# A helical minibinder against an ATP synthase alpha subunit domain

The starting design was a 93-residue, three-helix minibinder set against an ATP synthase alpha subunit C-terminal domain-containing protein from Alphaproteobacteria. Nothing was tested at the bench: all structures and effects on binding are a model's predictions.

Target: MKLELAQYREMAAFAQFGSDLDASTQKLLNRGSKLTELLKQKQFSPMTVAEQVISVFCGVRGYLDDIELKDIAQFESKIIEKCKSEKPEIIESISASGKLEEDTEKLLVEIINEFKKNLN

Starting binder: GSDDDEEEDFEELKEYAEMIEVIFSLLVEIIKLKKEIERNGGEDKEDKREKYRNLVSSLKDLIKELEEEAKDNIEIRAILNIFIEVFKKELEN

Predicted structure:
């Protein structure tokens, strides 16, 4: 297993997005890549379940698509901080249920959109 | 000790990230190889089809292993689900 992984890592060094991937596939792979980079940067910053749910939501729903890799960790940290200060019911709901309920999702989207609008 | 637990947690996350990067690279390589096979009809086609089947088998094994090792990690599961979606879309069984 470890030897097989090392062989595949060499292939990873040459993997590049080519012109033979369609736009929807490229978008999905870019989202996966950004979440992977975020995971690599979080190894020294443990998160609660609610914070993890918010982080995954941002990545999966495309809110990180236009955020540069160097800014992603700070972006998510500030979204979480904004939730805690302005709408703590988001954190409370996720912590209590372990899920992102529909009404709570709407509040989270409002926070994200307001924050992204103010970045410029 | 809490100190030892923190270091082992960081090593585990690093290993999972490396597995995910390999899965990502295999997926991209397999998609490229499939398109080369479809575009070319020459004799190199049979060798490439064997390589394709071997890479797909390796990818499935790695995904299954990571799903088991990190089944309680919602961030890793979310990343895997994205790559599984790409796999199903581009490579179907």
């Amino acid at each position: 297993m470890k030897l097989e992984l090392a062989q595949y890592r060499e292939m990873a060094a040459f993997a590049q997005f080519g012109s033979d991937l369609d736009a929807s596939t490229q978008k999905l792979l870019n989202r996966g890549s950004k979440l992977t980079e975020l995971l690599k940067q979080k190894q020294f910053s443990p998160m609660t379940v609610a914070e993890q749910v918010i982080s995954v939501f941002c990545g999966v729903r495309g809110y990180l698509d236009d955020i540069e890799l160097k800014d992603i960790a700070q972006f998510e940290s500030k979204i979480i901080e904004k939730c805690k200060s302005e709408k703590p019911e988001i954190i409370e709901s996720i912590s209590a249920s372990g899920k992102l309920e529909e009404d709570t999702e709407k509040l989270l989207v409002e926070i994200i959109n307001e924050f992204k609008k103010n970045l410029n | 000790g809490s100190d030892d637990d923190e270091e082992e947690d960081f090593e585990e996350l690093k290993e999972y990230a490396e597995m995910i990067e390999v899965i990502f690279s295999l997926l991209v390589e397999i998609i490229k190889l499939k398109k080369e096979i479809e575009r070319n009809g020459g004799e190199d086609k049979e060798d490439k089809r064997e390589k394709y089947r071997n890479l797909v088998s390796s990818l499935k094994d790695l995904i299954k292993e990571l799903e088991e090792e990190a089944k309680d990690n919602i961030e890793i599961r979310a990343i895997l689900n994205i790559f599984i979606e790409v796999f199903k879309k581009e490579l179907e069984n």

Binder helix 1 ran across target L5, Y8, R9, T36 and K40, with its F24 against target F17 and L29. Helix 2 touched target M1, L5, Y8 and M11. Helix 3 lay along target L28, G32, L35 and L39 and reached Q52, V53 and V56. Each mutant was compared with the baseline, the best design up to that point.

## 1. F10E

The F10E mutant scored level with the baseline and was not kept. The binder's phenylalanine had rested on target Q43 and F44, whereas glutamate only grazed Q43. Elsewhere, binder E18 lost its salt bridge to target R9. The aromatic contact apparently contributed little.

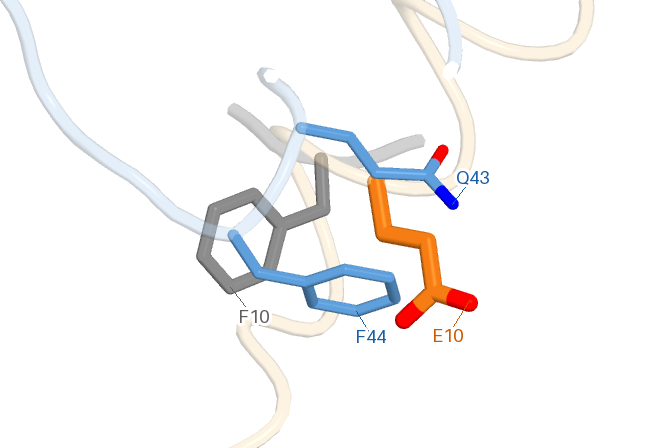
Binder F10E beside target Q43 and F44, with the old side chain gray, the new one orange and target residues blue. These views use one predicted model apiece and draw its polar contacts as dashes; some don't hold up in repeat predictions, and the text doesn't count them.

## 2. A78F

A78F scored far below the baseline. Alanine in binder helix 3 had sat against target V56, and with phenylalanine the complex could not be placed reliably. The helices probably approached too closely here to admit a ring.

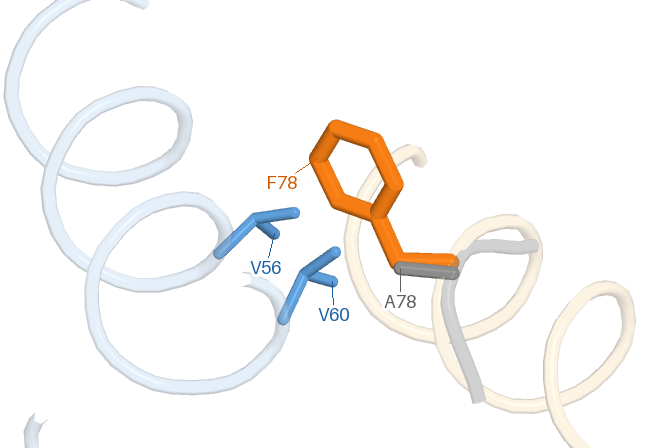
Binder A78F, laid onto the earlier design's pose, with target V56 and V60.

## 3. V22Y and I79L

Pairing V22Y with I79L left the score essentially unchanged, and the baseline stood. Binder position 22 kept target Y8 but traded R9 for L3 and M11. Position 79 kept target L35 and exchanged L39 for G32 and T36. Neighboring contacts shifted too, suggesting repacking without net benefit.

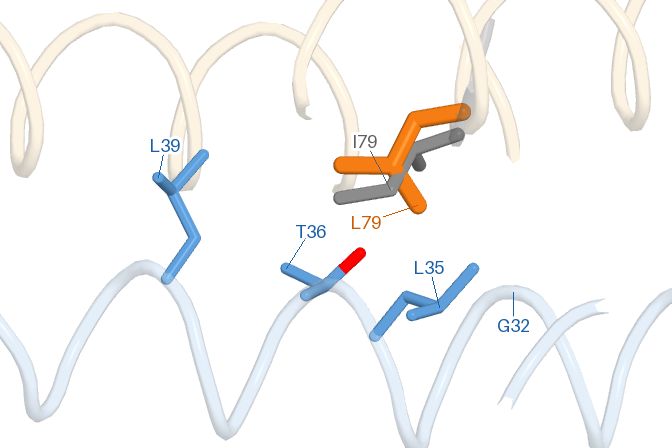
Binder I79L with target G32, L35, T36 and L39.

## 4. E18R

With E18R, the mutant scored about the same as the baseline and was set aside. The binder's glutamate had formed a salt bridge with target R9, while arginine lay against target L5 instead. That even a charge reversal was tolerated suggested the ion pair was dispensable.

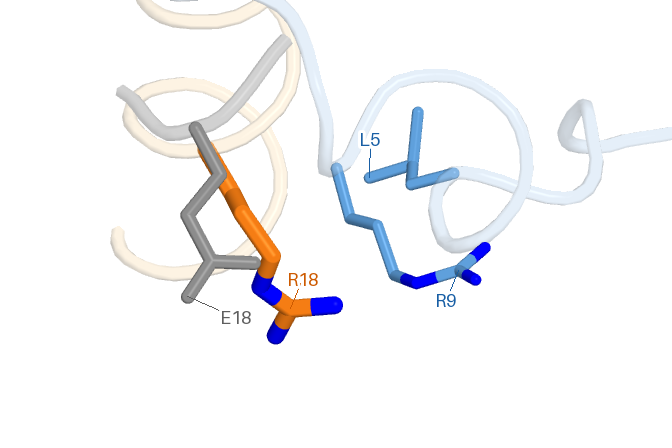
Binder E18R with target L5 and R9.

## 5. A17P and K32P

The double replacement A17P and K32P scored below the baseline. Binder A17 had contacted target K40, and binder K32 had brushed the target loop around Q16. No dependable binding pose emerged. Proline lacks the amide hydrogen that a helix needs, so either replacement could have distorted helix 1.

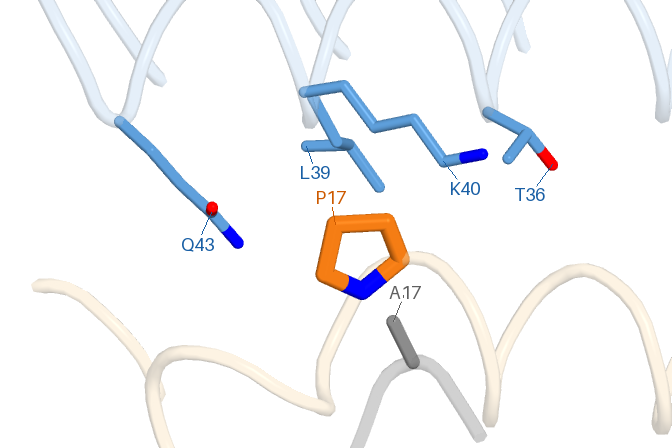
Binder A17P with target T36, L39, K40 and Q43.

## 6. I74W

I74W fell below the baseline. Isoleucine in binder helix 3 had fitted against target Q52 and V53, but the tryptophan mutant had no convincing placement. The indole was plausibly too bulky for that surface.

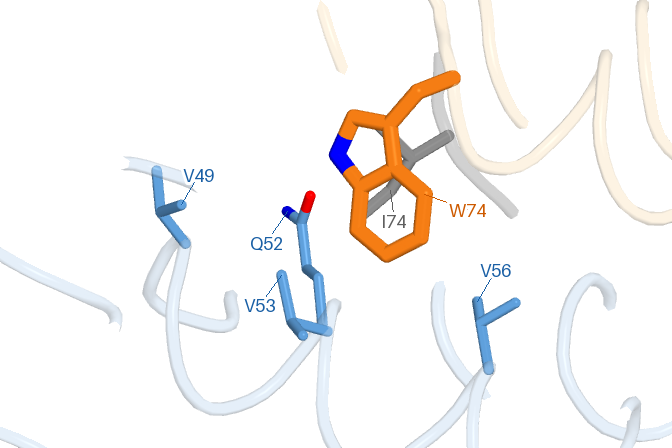
Binder I74W with target V49, Q52, V53 and V56.

## 7. I82Y

I82Y scored above the baseline and replaced it. The binder's isoleucine had touched target L28, R31 and G32. Tyrosine lay against R31 and L35 and hydrogen-bonded to the backbone of L28. Binder A17 and I20 also picked up target L39, although hydrogen bonds to target D20 and Y8 disappeared. A flat ring with a polar tip seemed well suited to this partly greasy patch with an accessible backbone.

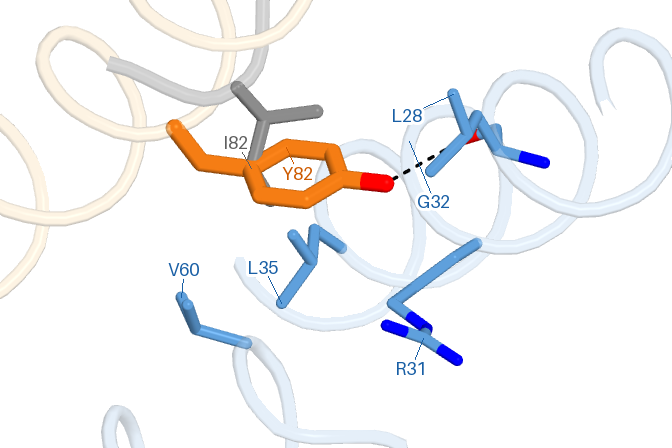
Binder I82Y with target L28, R31, G32, L35 and V60.

## 8. E21K and E29R

Together, E21K and E29R scored on a par with the baseline, which still carried only I82Y. Binder position 21 kept target T36 but lost its salt bridge to K40. Position 29, previously at the margin of the interface, now packed against target M11 and hydrogen-bonded to its backbone. Loss and gain may have cancelled, or neither mattered much.

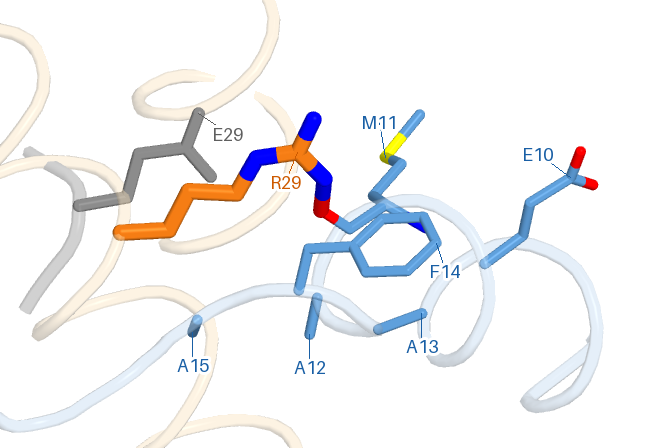
Binder E29R with target E10, M11, A12, A13, F14 and A15.

## 9. F10N and F24Y

The mutant carrying F10N and F24Y matched the baseline and was not adopted. Binder N10 let go of target F44, again suggesting that the ring at position 10 was optional. Binder Y24 retained target L29, G32 and S33, losing F17 but adding a hydrogen bond to the L29 backbone. Unlike in mutant 7, a new backbone bond came with no overall gain.

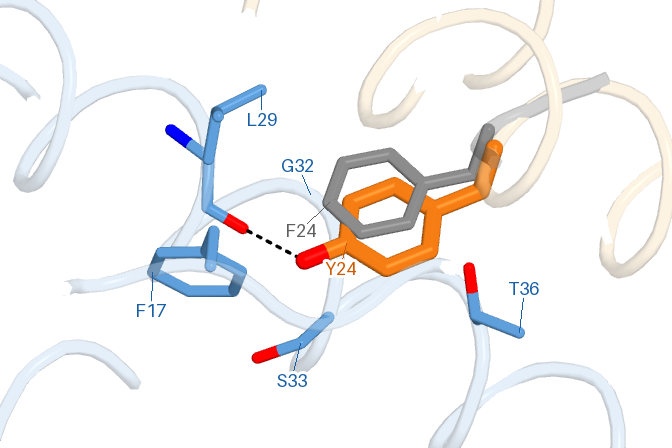
Binder F24Y with target F17, L29, G32, S33 and T36.

## 10. F83Y

F83Y scored below the baseline. The binder's phenylalanine had lain over target G32, where the absence of a side chain lets a ring come close. Tyrosine kept that contact and added hydrogen bonds to the G32 backbone and to target T36, while binder contacts with target M11 and L28 were lost elsewhere. The new bonds do not explain the decline; perhaps they failed to repay the cost of burying a hydroxyl.

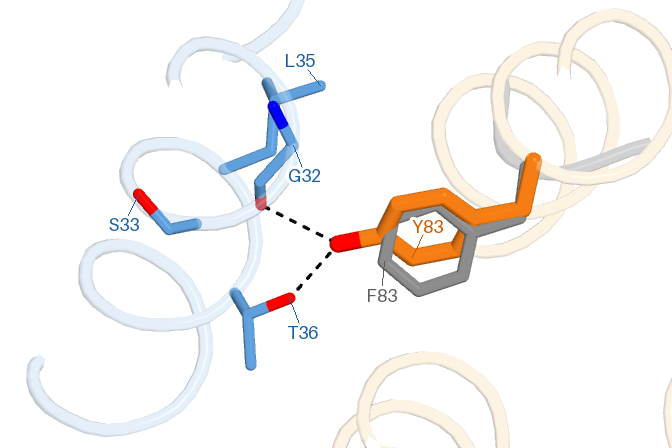
Binder F83Y with target G32, S33, L35 and T36.

## 11. Y82W

Y82W dropped the score far below the baseline. Tryptophan gave up the tyrosine's hydrogen bond to the target L28 backbone and its contact with L35, bonding to the backbone of target V60 instead. Meanwhile, binder F24 lost target F17, L29 and S33. The larger ring may have shifted the binder enough to loosen helix 1.

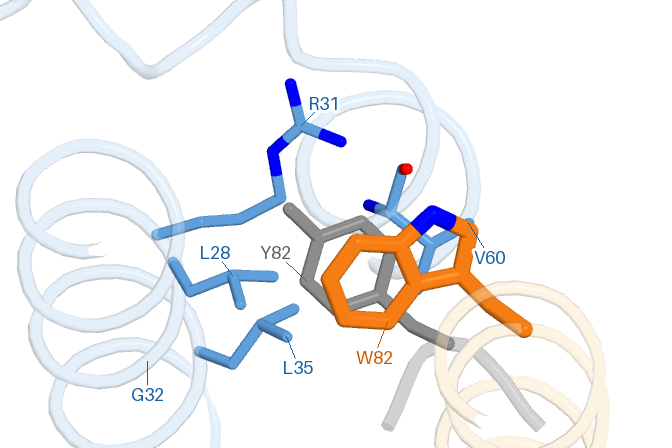
Binder Y82W with target L28, R31, G32, L35 and V60.

## 12. L26A and F83R

Combining L26A with F83R gave a mutant that scored far below the baseline. Binder L26 had packed against target M11 and binder F83 against G32, but now the pose was uncertain. Trimming a hydrophobic side chain and putting a charge into a close-packed site were both plausible causes.

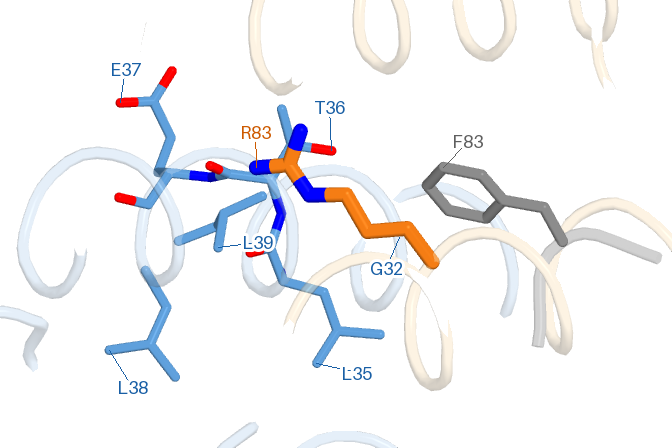
Binder F83R, laid onto the earlier design's pose, with target G32, L35, T36, E37, L38 and L39.

## 13. L26V

On its own, L26V scored below the baseline. The shorter valine no longer reached target M11 and only skimmed Y8, and binder S58 lost M11 too. New contacts from binder F10 to target S45 and P46 did not compensate. Leucine's reach probably mattered here, as might its greater preference for a helix.

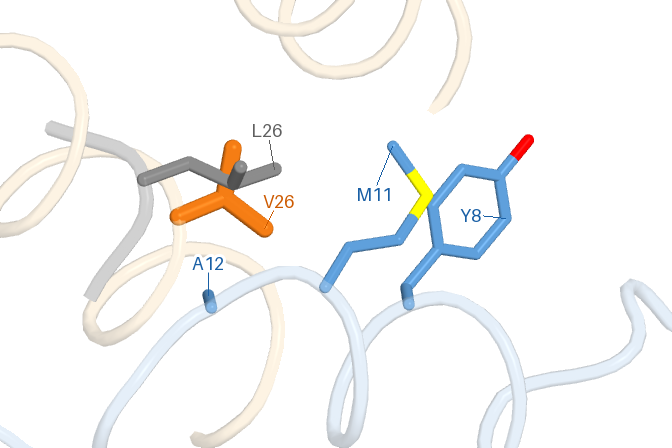
Binder L26V with target Y8, M11 and A12.

## 14. A17I and I76V

The A17I and I76V mutant scored above the baseline and took its place, carrying both replacements forward with I82Y. Binder I17 kept alanine's contacts with target L39 and Q43 and added K40, whose long aliphatic stem can pack against a hydrophobic neighbor. Binder V76 stayed on L39 as isoleucine had, and binder Y82 gained target G32. Better filling around L39 was a reasonable explanation, but neither replacement was tested alone.

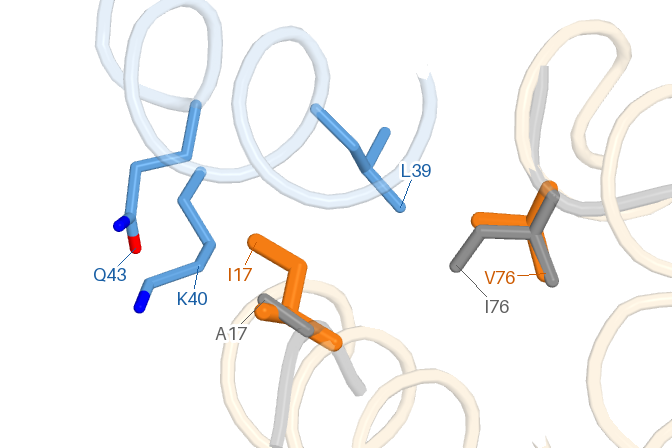
Binder A17I and I76V with target L39, K40 and Q43.

## 15. K51R and E75K

K51R with E75K scored far below the new baseline. Binder position 51, previously without a stable partner, hydrogen-bonded to the target M11 backbone. Binder K75 kept glutamate's contacts with target Q52 and V56, and added M47, a hydrogen bond to the L38 backbone and a salt bridge to target E76. However, binder I74 lost target V53 and binder Y82 lost target V60, hinting that helix 3 had been displaced.

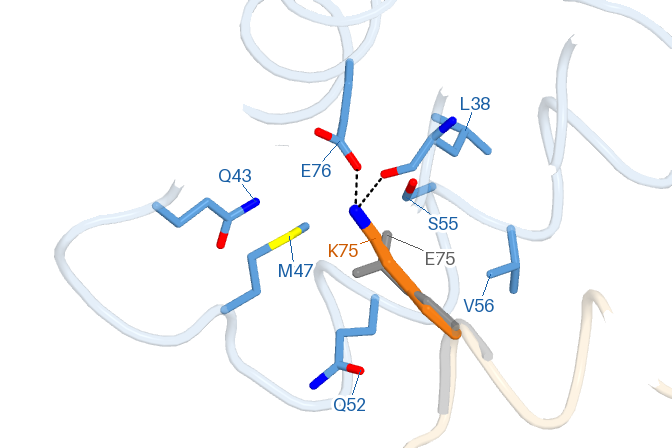
Binder E75K with target L38, Q43, M47, Q52, S55, V56 and E76.

## 16. E75K and A78V

Paired with A78V, E75K scored below the baseline. Binder V78 touched target V56 just as alanine had. Binder K75 left V56, reached target E76 and the L38 backbone, and hydrogen-bonded to target S55. Binder Y82 again lost target V60. Either the lysine or the added bulk at position 78 could have unsettled the helix.

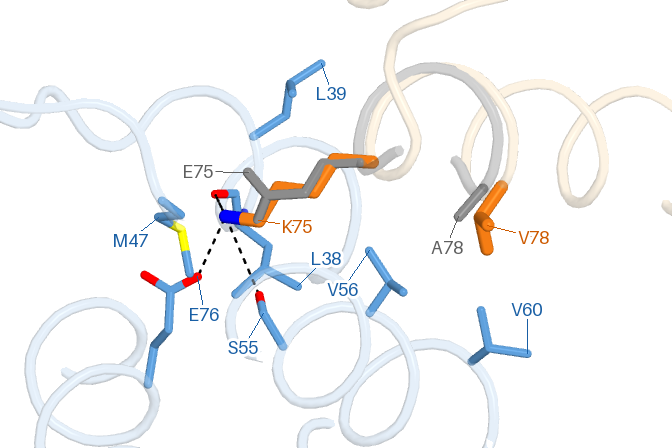
Binder E75K and A78V with target L38, L39, M47, S55, V56, V60 and E76.

## 17. S25D and E75K

The S25D and E75K combination also came in below the baseline. Binder D25, like serine, made only glancing contact with target A12 and A15. Binder K75 bonded to target L38, S55 and E76 but abandoned Q52 and V56, and the binder's contacts with target V53 and V60 disappeared. Lysine 75 was never tested alone, but its presence in all three declines made it the likeliest cause: burying its charge may have cost more than its bonds returned.

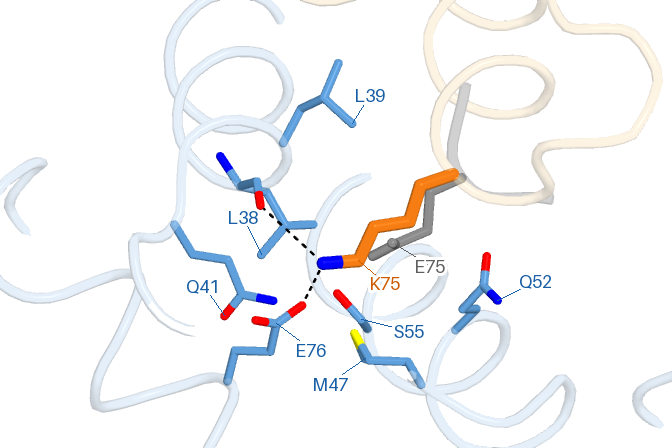
Binder E75K with target L38, L39, Q41, M47, Q52, S55 and E76.

## The final design

The best design was mutant 14, carrying A17I, I76V and I82Y. It scored far above the start, with a confidently predicted interface.

Final binder: GSDDDEEEDFEELKEYIEMIEVIFSLLVEIIKLKKEIERNGGEDKEDKREKYRNLVSSLKDLIKELEEEAKDNIEVRAILNYFIEVFKKELEN

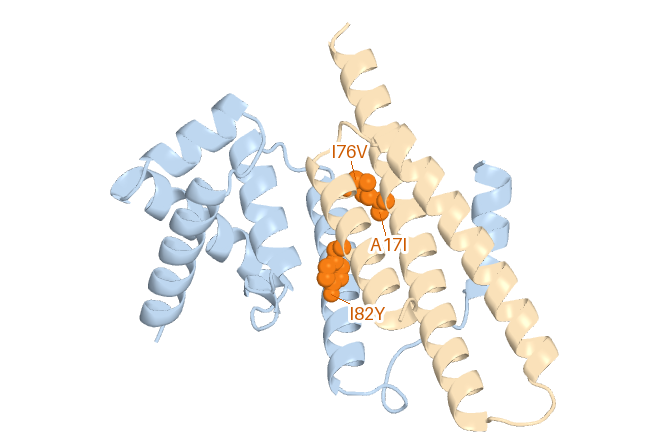
The final complex, with the target pale blue, the binder pale orange and side chains differing from the start as orange spheres.

## What this target wants

The predictions favored close, largely hydrophobic packing along the target helix from L28 to K40. At binder position 82 they preferred tyrosine, bonded to the target L28 backbone, over isoleucine or tryptophan. At 83 they preferred phenylalanine over tyrosine against target G32. Binder I17 and V76, favored as a pair, joined I20 and I79 around target L39, while an aromatic residue at binder 24 covered target L29 to S33.

On the flanks, the predictions favored leucine over valine at binder 26, near target M11 and A12. Against target V53 and V56, they favored keeping isoleucine at binder 74, glutamate at 75 and alanine at 78. Binder positions 10 and 18 appeared tolerant.

The changes to avoid, on this computed evidence, were large rings at binder 74 or 78 and, less certainly, prolines in helix 1, lysine at 75 and arginine at 83. Extra hydrogen bonds and salt bridges were no guarantee of better predicted binding, particularly when existing packing was lost.